Nanobody Swaps Against Spore-Associated Protein A

The nanobody covers a surface of Streptosporangium spore-associated protein A where strands meet loops, mixing aromatic, charged and small polar residues.

Target: MKLRRMAAAGLITTATLAGGMVTAGPASAASYNGSCGSGYSVSHSVSSTTGTVFVTYNSSNGYNCAVAIANRRYSTAVQMSVWIRLSSNHQKYKSEDGKFHSYAGPVFLYGKNSCIDYRGMIAGAGAGANKVACG

Starting nanobody: QVQLVESGGGLVQAEGSLRLSCLVSGDISSGYTLGWYRQAPGKQREFVARITSAGPTDYADSVRGRFTISKDNSKKTLYLQMGSLQPEDTAVYYCRLRSYNDYWGQGTQVTVSS

Numbering runs sequentially along each chain rather than by an antibody scheme. Every structure and binding effect here is computed, not measured. The starting design serves as the current lead.

Binder A54, in CDR2, grazes target N33, G34 and S35. How does A54→Y change affinity for the target?

Result: Predicted affinity is about unchanged, so alanine stays. The tyrosine lies against all three residues and hydrogen-bonds to the target N33 backbone, so added contact need not bring a gain.

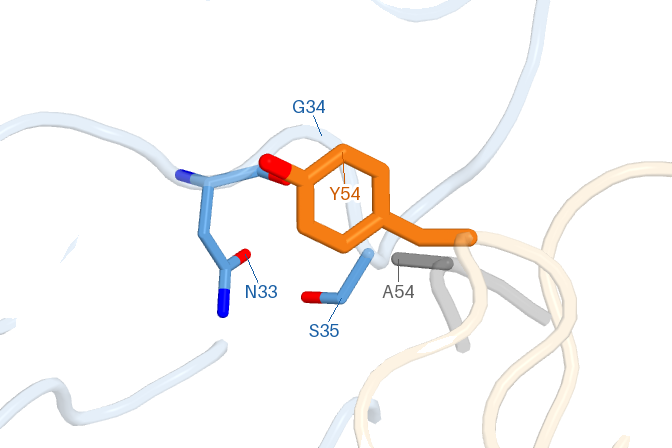
A54→Y beside target N33, G34 and S35, with the old side chain gray, the new one orange and target residues blue. The close-ups each come from a single predicted structure, whose polar contacts are dashed; the text follows the consensus of the predictions, so the two can differ.

Binder S99, in CDR3, brushes target F108. Claim: the S99→N mutant and the current lead bind about equally. True or false?

Result: True, as modelled, and the swap is dropped. Asparagine is just as marginal a contact, and binder R98 stops resting on target E96 without evident cost.

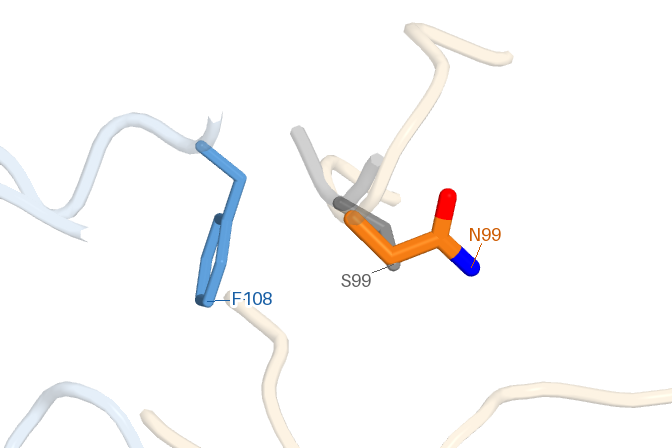
S99→N beside target F108.

In CDR1, binder G31 shares a backbone hydrogen bond with target C36, while binder Y32 skims target S35, P106 and F108. Claim: G31→Y/Y32→T binds better than the current lead. Agree or disagree?

Result: Disagree; it is predicted to bind worse and is discarded. No reliable pose emerges. Tyrosine may crowd the close backbone approach, but either swap could be responsible.

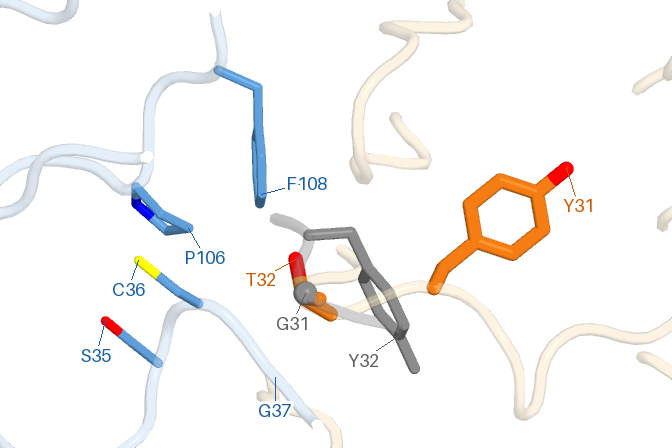
G31→Y/Y32→T near target S35, C36, G37, P106 and F108.

Binder S30, in CDR1, hydrogen-bonds to the side chain and backbone of target S38. Binder Y100, in CDR3, lies against target Y63 and F108 and hydrogen-bonds to target N61 and, through its backbone, target K94. Could S30→T/Y100→L weaken the interaction?

Result: Unlikely; it is expected to strengthen it, and this mutant becomes the current lead. The bonds to the S38 side chain and N61 go, the other contacts hold, and binder R64 now meets target H101. Leucine seems sufficient for the aromatic patch, though neither swap can be credited alone.

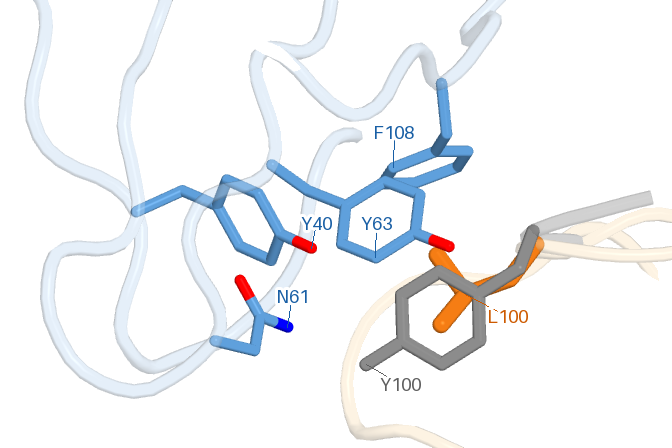
Y100→L among target Y40, N61, Y63 and F108.

Binder R50, in CDR2, forms a salt bridge with target E96, rests on target F100 and Y103, and hydrogen-bonds to the target backbone at Y103 and G105. Is R50→V likely to reinforce the interaction?

Result: No, it is predicted to undermine it severely, so arginine stays. The mutant finds no dependable pose, plausibly because valine has neither the reach nor the charge for those contacts.

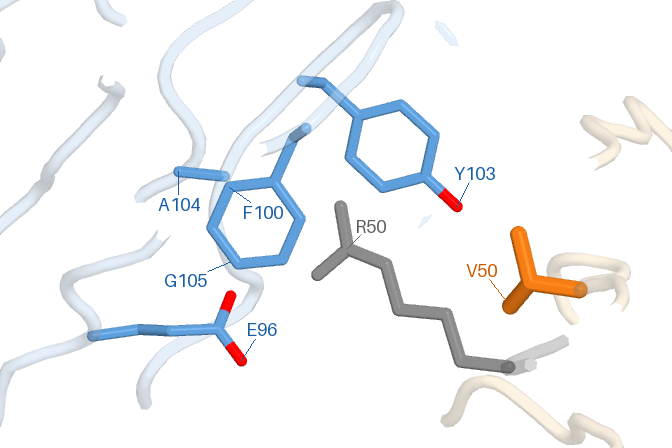
R50→V facing target E96, F100, Y103 and G105.

Binder P56, in CDR2, has packing and a backbone hydrogen bond with target Y103. Binder L100 contacts target Y63, F108 and K94. Would you rate P56→S/L100→P as positive, negative or null for affinity?

Result: Strongly negative, by prediction, and neither swap is kept. Serine leaves Y103, while proline keeps the aromatic packing but loses the K94 bond, perhaps because it has no backbone NH. Binder T30, D58 and R64 lose contacts as binder T33 and R96 gain some. The blame cannot be divided between the swaps.

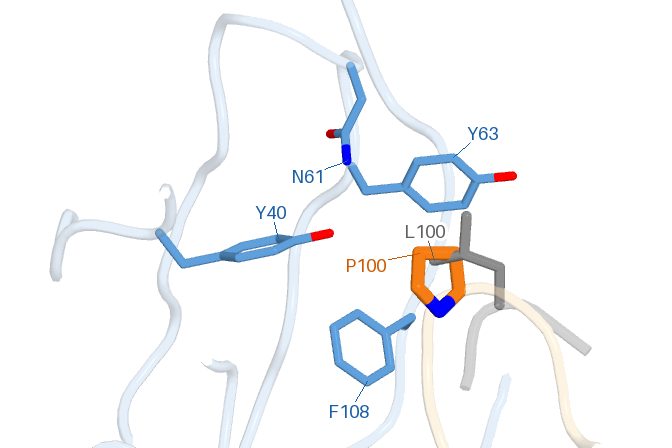
L100→P among target Y40, N61, Y63 and F108.

Binder T33, in CDR1, only just reaches target G105 and P106. How does T33→Q change affinity?

Result: It raises predicted affinity and joins the current lead. Glutamine hydrogen-bonds to target E96 and the G105 backbone, its extra length apparently bringing a polar group within range of both.

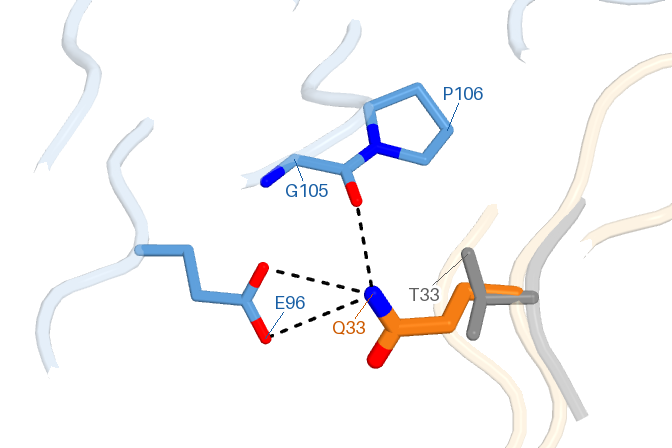
T33→Q beside target E96, G105 and P106.

Binder R98, in CDR3, lies against target E96, forms a salt bridge with it, and hydrogen-bonds to the target S95 backbone. Claim: R98→N and the current lead bind about equally. True or false?

Result: False; modelled binding is far worse, and arginine remains. Asparagine merely brushes target P106 and F108. A short, neutral side chain probably cannot replace the charge pairing.

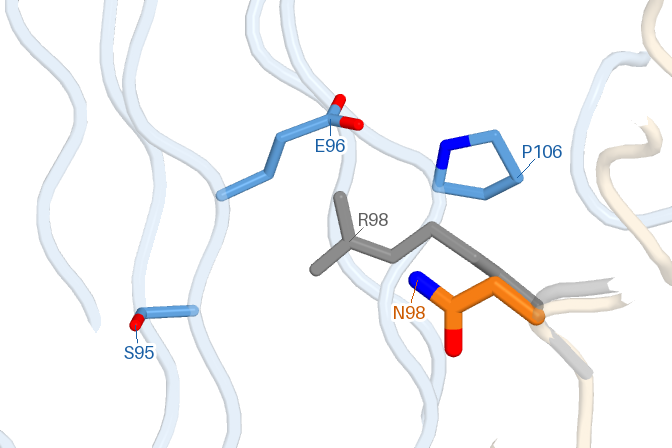
R98→N near target S95, E96 and P106.

Binder T52, in CDR2, nestles against target S35 and Y103. Claim: T52→A binds better than the current lead. Agree or disagree?

Result: Disagree; it is computed to bind much worse and is set aside. Alanine keeps S35 but loses Y103, suggesting that threonine's branch fills an important space beside the ring.

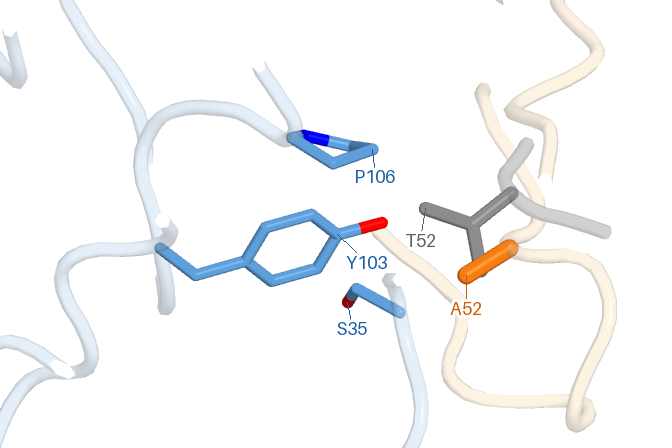
T52→A beside target S35, Y103 and P106.

Binder Y59, in CDR2, hydrogen-bonds through its backbone to target H101. Could Y59→M weaken the interaction?

Result: Unlikely; the prediction is a stronger one, and methionine is carried forward. The same backbone bond persists, so the contacts do not explain the gain.

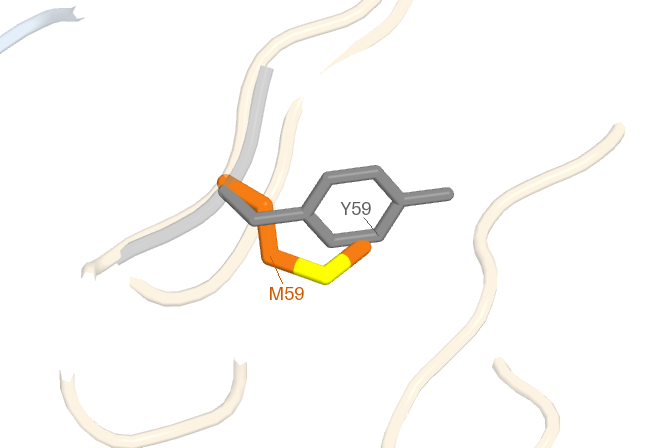
Y59→M, with no target residue close enough to draw.

Binder R50 still pairs with target E96, lies on target F100 and Y103, and bonds to the Y103 backbone. Is R50→L likely to reinforce the interaction?

Result: No, computed binding falls sharply, and the current lead stands. There is no trustworthy pose. Leucine is longer than valine, but hydrophobic bulk seems no substitute for arginine's charged tip.

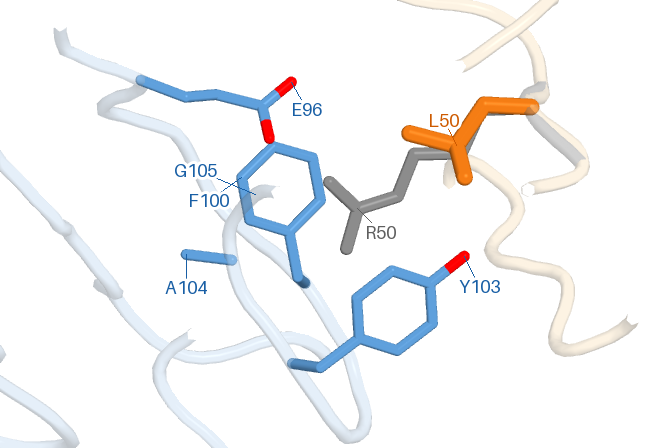
R50→L laid onto the earlier design's pose, with target E96, F100, Y103 and G105.

Binder P56 sits against target Y103 and makes a backbone hydrogen bond to it. Is P56→N positive, negative or null for affinity?

Result: Positive, as predicted, making this mutant the current lead. Asparagine preserves both contacts, which serine in the earlier double mutant did not. Why it surpasses proline is unclear from the contacts.

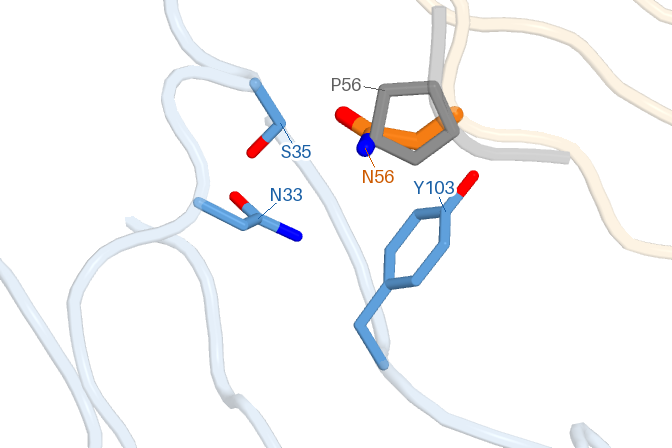
P56→N near target N33, S35 and Y103.

Binder T30 hydrogen-bonds to the target S38 backbone, and binder Y32 lightly touches target S35, P106 and F108. How does T30→R/Y32→F change affinity?

Result: It lowers expected affinity, and both swaps are dropped. Phenylalanine keeps the light contacts, but arginine gives up the S38 bond, and binder D61 no longer rests on target T76. The lost bond is a plausible cause, though the swaps are not tested separately.

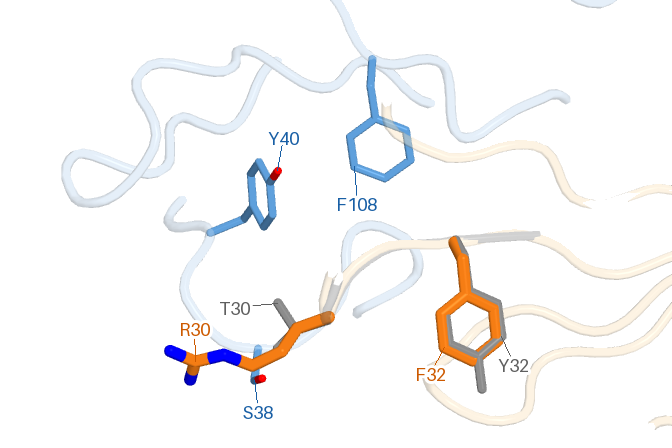
T30→R/Y32→F near target S38, Y40 and F108.

Binder G31 now just skims target C36, G37 and F108, while binder R98 engages target S95 and E96. Claim: G31→S/R98→Y and the current lead bind about equally. True or false?

Result: False; predicted binding is far weaker, and the mutant is discarded. Serine skims the same residues, but tyrosine abandons S95 and E96 for target P106. Binder T30, Q33 and D58 lose contacts, while binder R50 gains a hydrogen bond and binder R96 a salt bridge to target E96. Given R98→N, losing that arginine is the likelier cause.

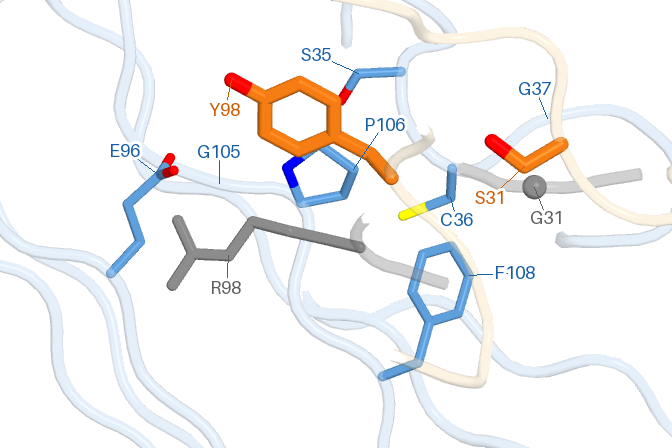
G31→S/R98→Y near target C36, G37, E96, P106 and F108.

Binder G31 remains in light contact with target C36, G37 and F108. Claim: G31→P binds better than the current lead. Agree or disagree?

Result: Disagree; it is expected to bind far worse, so glycine stays. No convincing pose is found. Proline's ring may crowd the target or forbid a loop shape that glycine allows.

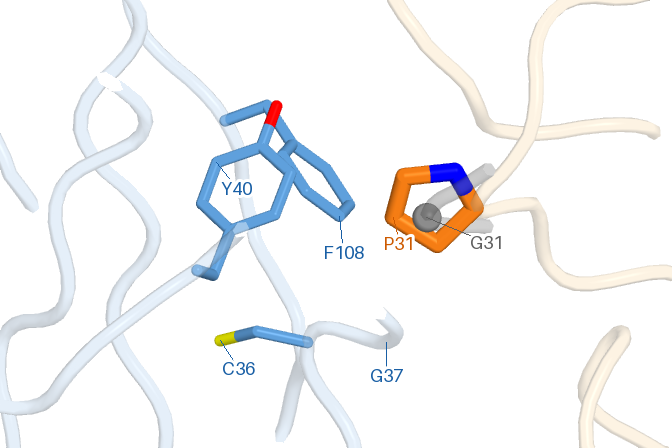
G31→P beside target C36, G37, Y40 and F108.

Binder S29, in CDR1, grazes target Y40 and N61. Could S29→A weaken the interaction?

Result: Unlikely; modelled binding stays similar, and serine is retained. Alanine makes no lasting target contact, suggesting that the hydroxyl contributes little.

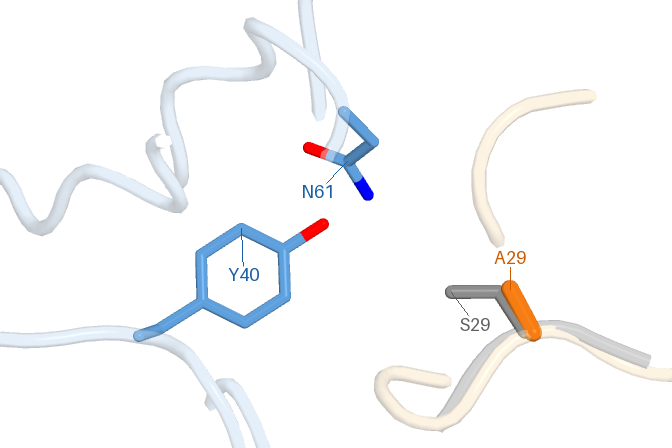
S29→A near target Y40 and N61.

Binder R50 engages target E96, F100 and Y103, while binder A54 brushes target N33, G34 and S35. Is R50→F/A54→S likely to reinforce the interaction?

Result: No, a large loss is predicted, and the current lead is unchanged. The mutant has no reliable pose. The other swaps at binder positions 50 and 54 point to the missing arginine, whose salt bridge a phenyl ring cannot supply.

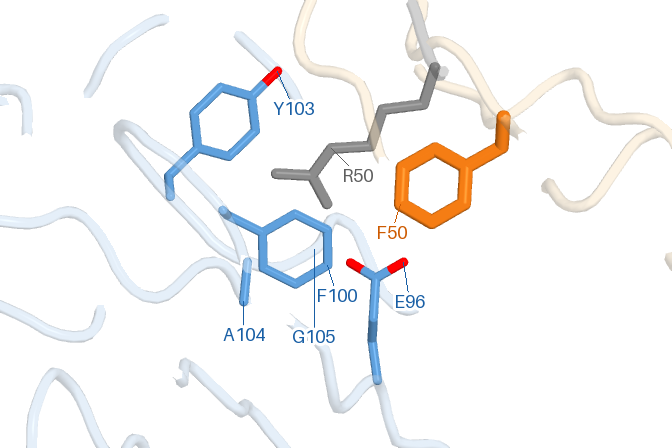
R50→F facing target E96, F100, Y103 and G105.

The best design carries S30→T/T33→Q/P56→N/Y59→M/Y100→L and is predicted to bind far better than the start, with a confidently modelled interface.

Final nanobody: QVQLVESGGGLVQAEGSLRLSCLVSGDISTGYQLGWYRQAPGKQREFVARITSAGNTDMADSVRGRFTISKDNSKKTLYLQMGSLQPEDTAVYYCRLRSLNDYWGQGTQVTVSS

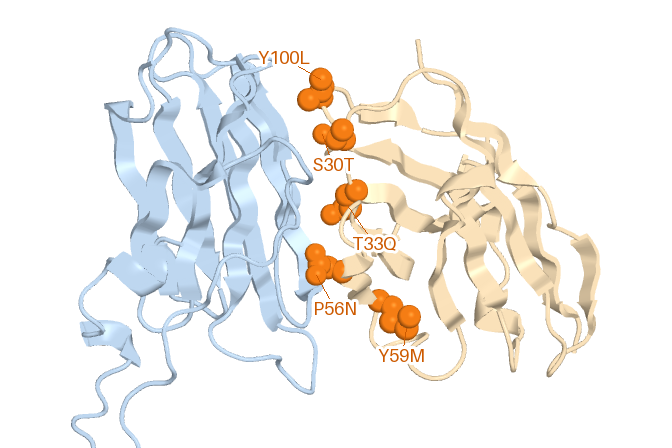
The final complex, with the target pale blue, the binder pale orange and side chains that differ from the start as orange spheres.

What does this target want from a binder? The predictions favor surrounding target E96 with long hydrogen-bond donors: arginines at binder positions 50 and 98, and glutamine at 33. Against target Y103 they favor threonine at 52 and asparagine at 56. Leucine at binder position 100 suits target Y63 and F108 while keeping its backbone bond, and a small hydroxyl residue at 30 reaches target S38. Methionine is favored at 59 for unexplained reasons. Binder F47, D58, D61 and R64 extend the interface around target F100 and H101, but are untested.

The predictions argue against replacing either arginine, trimming binder T52 to alanine, or putting proline at G31. With less certainty, because the swaps come in pairs, they also discourage tyrosine at 31, arginine at 30 and proline at 100. The single swaps at binder positions 29, 54 and 99 make little predicted difference.